# Side-chain changes in a minibinder against a Rhodobacterales lysozyme inhibitor

The target is a lysozyme inhibitor from Rhodobacterales, or possibly one domain of it. Its site consists largely of β-strands, which present hydrophobic side chains alongside charged and polar ones.

Target sequence: MIRSVLICGLMLGAEAAQADIKSADVKMAEYICDRDVRLSVVYINSDGPEAFAVMQIEGRLVALETVRSGSGALYAEIGKNDTGYNWFTKGDEALLGHGNTEGTTILPGCHTAG

Starting sequence of the 84-residue minibinder: QFFSNVREVTASYDEENEILNIEAIDEDGETYEYAIDLSKGTVEAPKGVGISAEDLYEVFRQLQGRLSEKERDALIAALVQMAQ

Structure prediction before any mutation:
Amino acid sequence: MIRSVLICGLMLGAEAAQADIKSADVKMAEYICDRDVRLSVVYINSDGPEAFAVMQIEGRLVALETVRSGSGALYAEIGKNDTGYNWFTKGDEALLGHGNTEGTTILPGCHTAG
Amino acid sequence: QFFSNVREVTASYDEENEILNIEAIDEDGETYEYAIDLSKGTVEAPKGVGISAEDLYEVFRQLQGRLSEKERDALIAALVQMAQ
């Protein structure tokens, strides 16, 4: 398929040095969840009122935006009107859910791997 | 614009200007274009990056206009590292 071959233009990374990928407002965190499931999350906490998370779920990148939360941080999948993924964090703990705020927990027991 | 499944993706790299151009066509035939300017950051991606052009296109389309250039470049670097 020609379009798949053109994705090779993503040869963005020649030999990458360990460049500092962290700006003051972009950070990557790794989590280990129940049954040793690993998740990586990129947090973007800009100077504006918005904050975002980007994470890979089931082989796809998912972008989420913060929503109002009492304690901890709650991120909801962008453009899904509360029917998509949500990512809830509090301290070192987190959980991945789907649906509205009373929806299904997909992956509990996530904690930062340091 | 609402999020829809992407049917075709074409990516090209303008090496002179260090711009990654992504063109996508969704299942309705709508065409979307996105240009990622790699020259403005300190981002260097490792070889063998596993991030698909579709995923990059969709994330940056959803965040278009909501990130500073510095945040965009840092996000690209973080996503490349995450895909390893």

Initially, the binder's first helix lies against target F52, V54, R60 and L61, and its second helix covers a surface that includes target V26, M28, V42 and I44. All structures and binding outcomes described here are computed rather than measured. Each step alters the parent sequence, meaning the best design so far.

## Step 1: R7A and K70F

If R7A and K70F were made, binding would probably be about the same. Binder position 7 has no stable target contact in either form, and position 70 trades a glancing contact with target S23 for one with K22 as the pose shifts. The new ring apparently finds little surface to bury itself against. The parent sequence is retained.

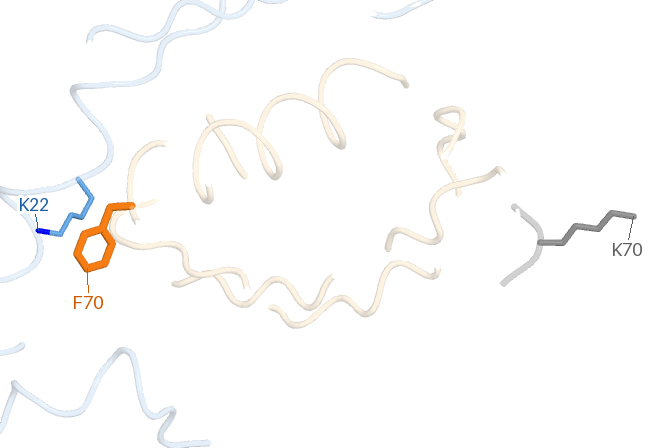
K70F near target K22, with the old binder overlaid on the new pose; the old side chain is gray, the new one orange and the target blue. Throughout, dashed lines are the polar contacts of just the one model drawn; the text counts only contacts that most of the models share.

## Step 2: L63Y and Q81R

With L63Y and Q81R installed, the design is predicted to be an inferior binder. In the parent sequence, L63 rests on target F52, and Q81 on target I21 and M28. The variant cannot be placed reliably. Tyrosine may be too large or polar beside F52, but its effect cannot be separated from the arginine's. Neither change is kept.

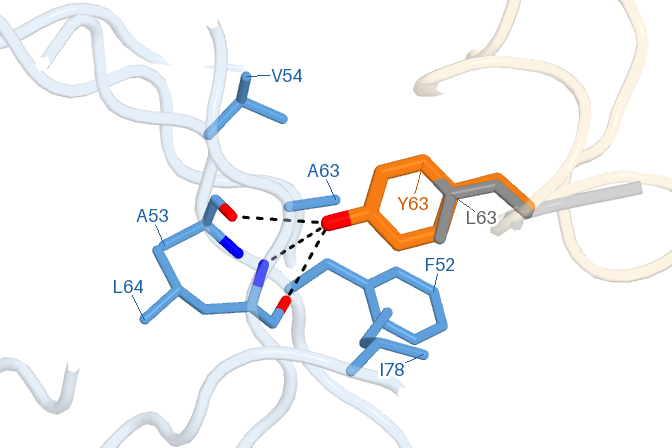
L63Y among target residues including F52, V54 and I78.

## Step 3: D55W and R66L

When introduced, D55W and R66L greatly impair predicted binding. Binder D55 forms a salt bridge with target R60 and a hydrogen bond to the backbone of target L61, while binder R66 pairs with target E50 and E65 and leans on F52. Hydrophobic replacements cannot supply these charge pairs, which plausibly explains why no dependable pose emerges. Both are discarded.

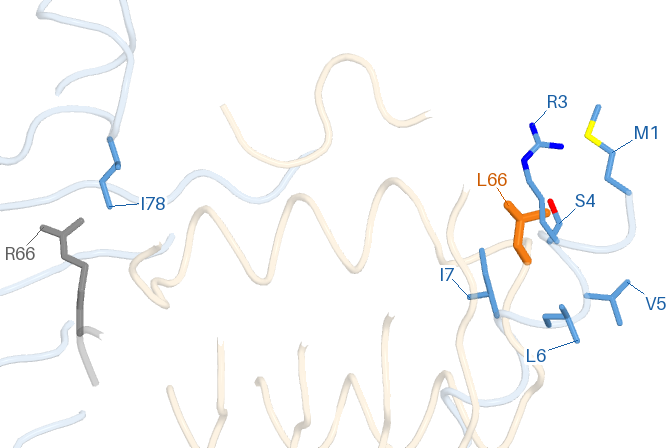
R66L, overlaid on the earlier pose, with target residues including M1, R3 and I78.

## Step 4: Y13V and L20V

If Y13V and L20V are tested, they should come out roughly level with the parent sequence. Neither of these binder strand positions steadily contacts the target, before or after. The pose shifts and binder Q62 gains a hydrogen bond to the backbone of target I78, without evident net benefit. The parent sequence stands.

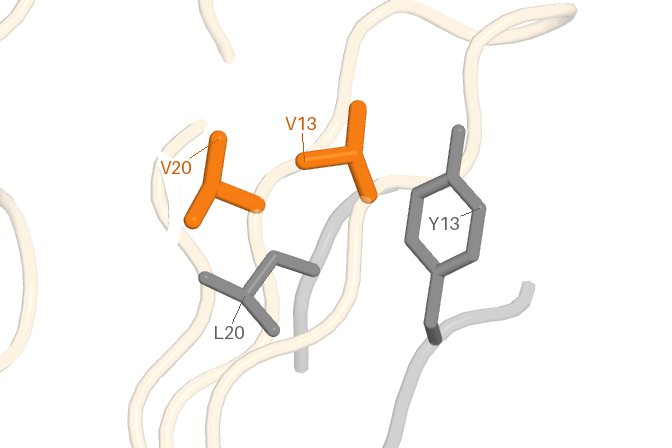
Y13V and L20V, with the old binder overlaid on the new pose and no target residue near enough to draw.

## Step 5: E44L and R66K

If E44L and R66K were made, binding would probably be compromised. Binder position 44 remains without a steady contact. In a shifted pose, K66 keeps the arginine's contact with target F52 and its salt bridge to E50, but loses the bridge to E65. Arginine's broad guanidinium group likely spans the glutamates better than lysine's amine, although an indirect effect of E44L is possible. Both changes are dropped.

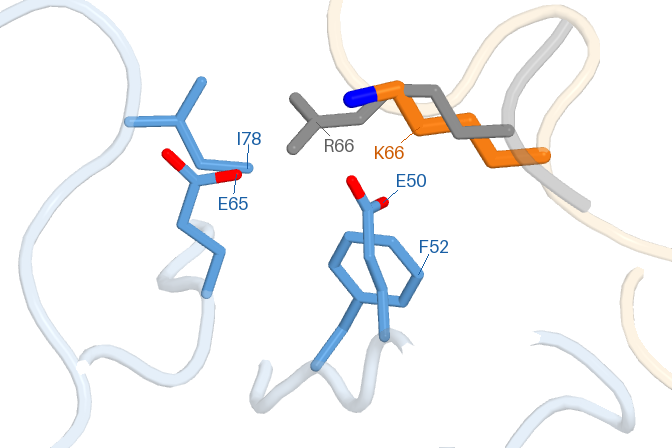
R66K with target E50, F52, E65 and I78.

## Step 6: S39K, K70E and Q81K

With S39K, K70E and Q81K installed, the design is expected to prove a superior binder. Binder E70 settles against target S23, which the lysine only brushed. Binder K81 retains target M28 but gives up I21, and position 39 has no steady contact either way. As the pose adjusts, binder L67 reaches target I44, and binder Q62 hydrogen-bonds to the backbone of target I78.

That bond also appeared in step 4 without a gain, so the added packing may matter more, though no single change can be credited. All three enter the parent sequence.

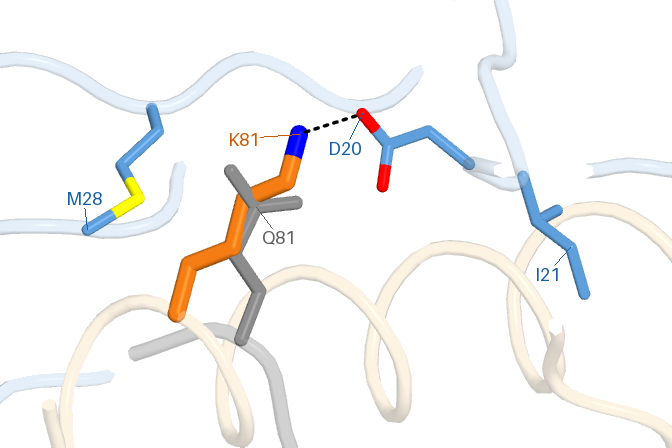
Q81K with target D20, I21 and M28.

## Step 7: E8K, L56I and L79H

Introduced together, E8K, L56I and L79H severely impair modelled binding. Beforehand, binder E8 has no steady partner, L56 grazes target L61, and L79 packs against that same leucine. The variant has no trustworthy pose. A polar histidine in a hydrophobic contact is one likely cause, and β-branched isoleucine could also disturb the first helix. None is carried forward.

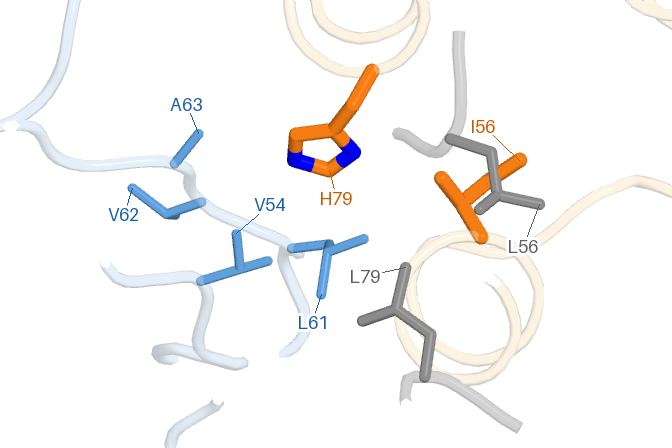
L79H and L56I, overlaid on the earlier pose, with target V54, L61, V62 and A63.

## Step 8: I36L and A77K

If I36L and A77K are tested, they should come out ahead of the parent sequence. Binder position 36 has no lasting target contact in either form. A77 skims target I21, whereas K77 skims both I21 and D20. The pose shifts, and binder L67 loses target I44. Attraction between lysine and aspartate may help, as may altered internal packing, but such light contacts do not settle the cause. Both changes are adopted.

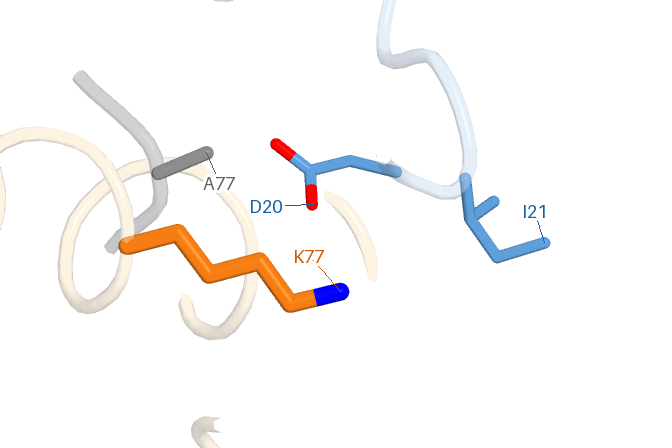
A77K beside target D20 and I21.

## Step 9: E70D and A78V

If E70D and A78V were made, binding would probably be badly compromised. In the parent sequence, E70 lies against target S23 and A78 against target V42, while the variant's placement is uncertain. Valine may crowd a space suited to a methyl group, and both replacements favor helices less than the residues they displace. The parent sequence is unchanged.

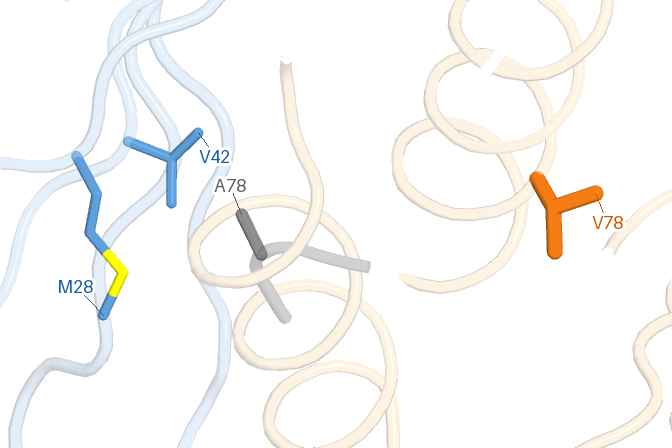
A78V, overlaid on the earlier pose, with target M28 and V42.

## Step 10: L63N and A78N

With L63N and A78N installed, the design is predicted to be a far inferior binder. Binder L63 and A78 had made nonpolar contacts with target F52 and V42, respectively, and no reliable pose remains. Burying amides against side chains that offer no hydrogen bonds is probably costly. Both changes are rejected.

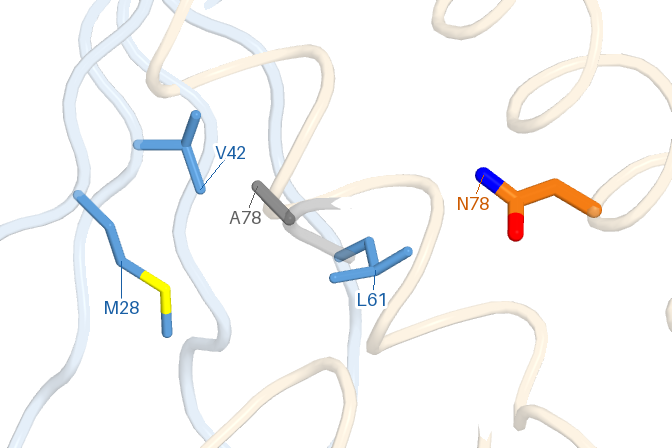
A78N, overlaid on the earlier pose, with target M28, V42 and L61.

## Step 11: L75Y and A78Y

When introduced, L75Y and A78Y sharply weaken computed binding. Binder L75 sits among target V42, I44 and V54, with A78 a helical turn away on V42. The variant cannot be positioned with confidence, perhaps because the bulky rings hold the helix off the strands. Neither tyrosine is retained.

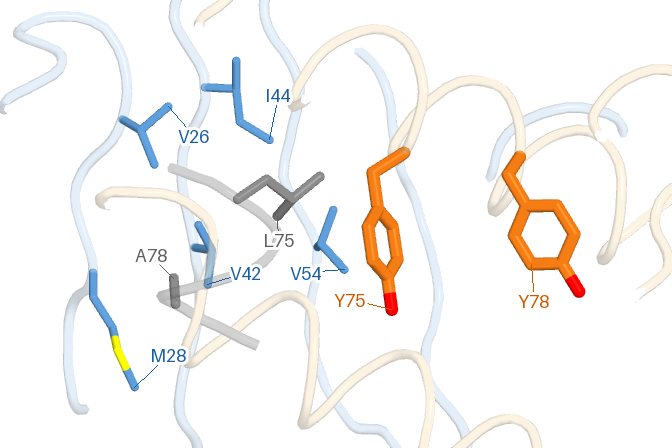
L75Y and A78Y, overlaid on the earlier pose, with target V26, M28, V42, I44 and V54.

## Step 12: E71D, A78Q and Q84H

If E71D, A78Q and Q84H are tested, they should fall far behind the parent sequence. Binder E71 touches target D25, V26, I44 and S46 and hydrogen-bonds to S46, whereas the shorter D71 keeps only I44. Binder Q78 adds target M28 to its contact with V42, and position 84 stays unengaged. Lost reach at 71 may contribute, as may a larger, polar residue at 78. The changes are set aside.

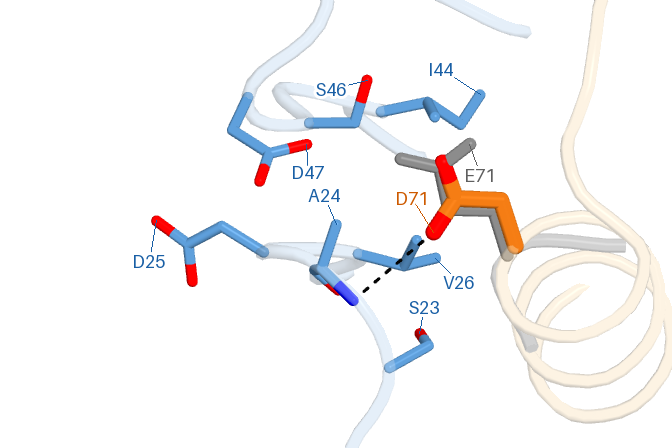
E71D with target residues including D25, V26, I44 and S46.

## Step 13: E71L and A74Y

If E71L and A74Y were made, binding would probably suffer greatly. Binder L71 retains only target D25, while Y74 extends beyond alanine's partner, target V26, to K22 and S23. In the shifted pose, binder L75 loses target V42 and V54, and binder Q62 loses its bond to target I78. The tyrosine may lever the helix away from its central contacts, though E71L could share responsibility. Neither is kept.

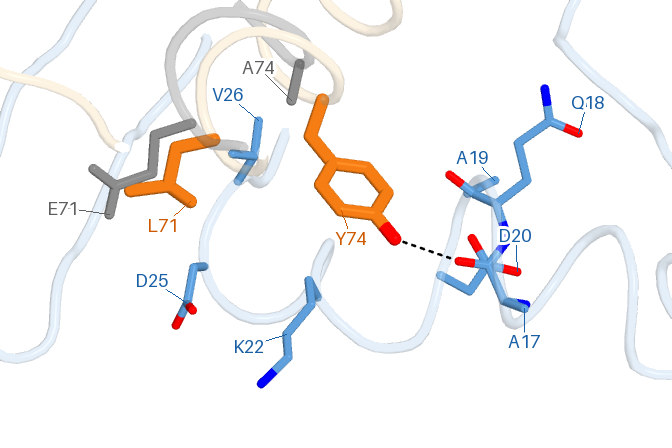
E71L and A74Y with target residues including K22, D25 and V26.

## Step 14: R66Q and L67A

With R66Q and L67A installed, the design is expected to be a much poorer binder. Both original loop residues rest on target F52, and R66 also bridges to target E50 and E65. Glutamine lacks the charge and alanine much of the nonpolar surface, which may be why no convincing pose is found. The parent sequence stays.

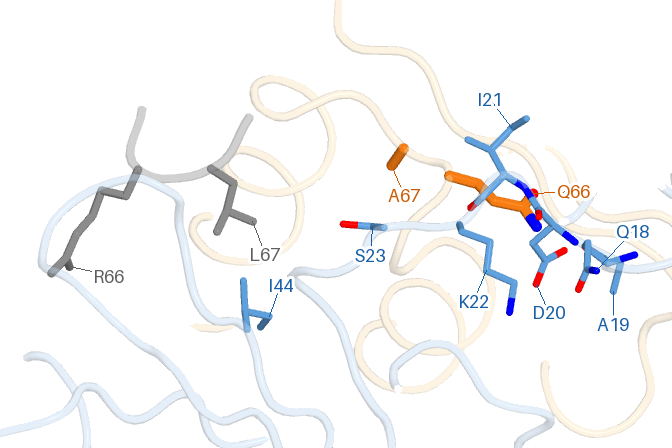
R66Q and L67A, overlaid on the earlier pose, with target residues including I21, K22, S23 and I44.

## Step 15: R61K and E71Q

When introduced, R61K and E71Q improve predicted binding. Binder position 61 has no steady contact before or after. Q71 touches only target I44, giving up the glutamate's other contacts, including its hydrogen bond to S46, but it no longer places a negative charge beside target D25.

Relief of that repulsion is a reasonable inference, although E71Q is not isolated. Leucine also removed the charge in step 13, but it is nonpolar and came with A74Y. R61K and E71Q join the parent sequence.

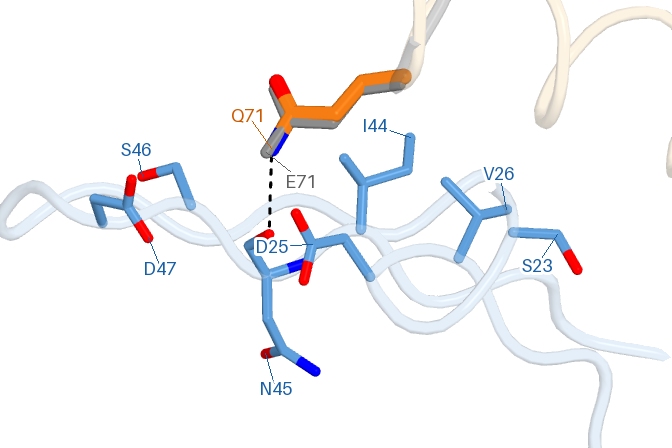
E71Q with target residues including D25, V26, I44 and S46.

## Step 16: E70V and L79Y

If E70V and L79Y are tested, they should come out far behind the parent sequence. Binder position 70 now lacks a steady contact with either side chain, and Y79 meets target L61 as the leucine did. The pose shifts, however: binder L67 regains target I44, but D55 loses its hydrogen bond to the backbone of target L61, and K81 leaves target M28. The larger ring may displace the binder, and valine may weaken its helix. Both are discarded.

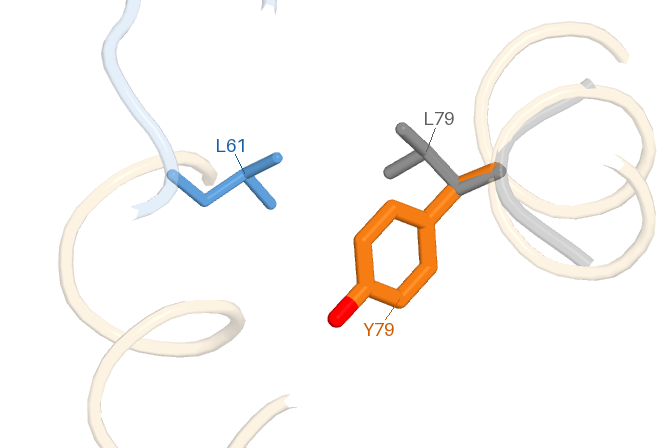
L79Y beside target L61, with the old binder overlaid on the new pose.

## The resulting design: I36L, S39K, R61K, K70E, E71Q, A77K and Q81K

The best design combines the changes from steps 6, 8 and 15. Its interface is modelled with confidence, and it is predicted to bind far better than the starting design.

Final sequence: QFFSNVREVTASYDEENEILNIEAIDEDGETYEYALDLKKGTVEAPKGVGISAEDLYEVFKQLQGRLSEEQRDALIKALVKMAQ

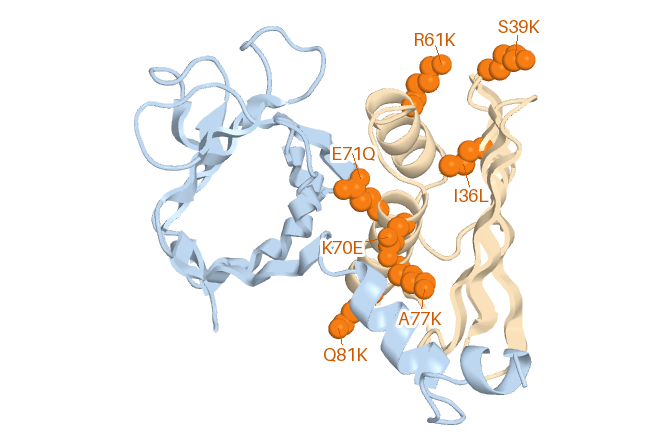
The final complex, with the target pale blue, the binder pale orange and side chains that differ from the start as orange spheres.

## What this target asks of a binder

The predictions favor a closely fitted aliphatic face. Binder V59, L75 and L79 together cover target V42, I44, V54 and L61, binder L63 and L67 meet target F52, and binder M82 rests on target S40. Alanines at 74 and 78 appear to let the second helix lie close to target V26 and V42. The favored polar anchors are aspartate at 55, bonded to the backbone of target L61, and arginine at 66, paired with target E50 and E65.

The predicted gains leave this core intact and accompany changes around it: neutral glutamine at 71 in place of an acid near target D25, lysine at 77 near target D20, lysine at 81 on target M28, and glutamate at 70. Because the changes came in groups, their individual contributions remain uncertain. With that reservation, the predictions disfavor enlarging 74 or 78, placing aromatic or polar residues at 63, 75 or 79, trimming L67, and replacing D55 or R66, even when lysine preserves the latter's charge.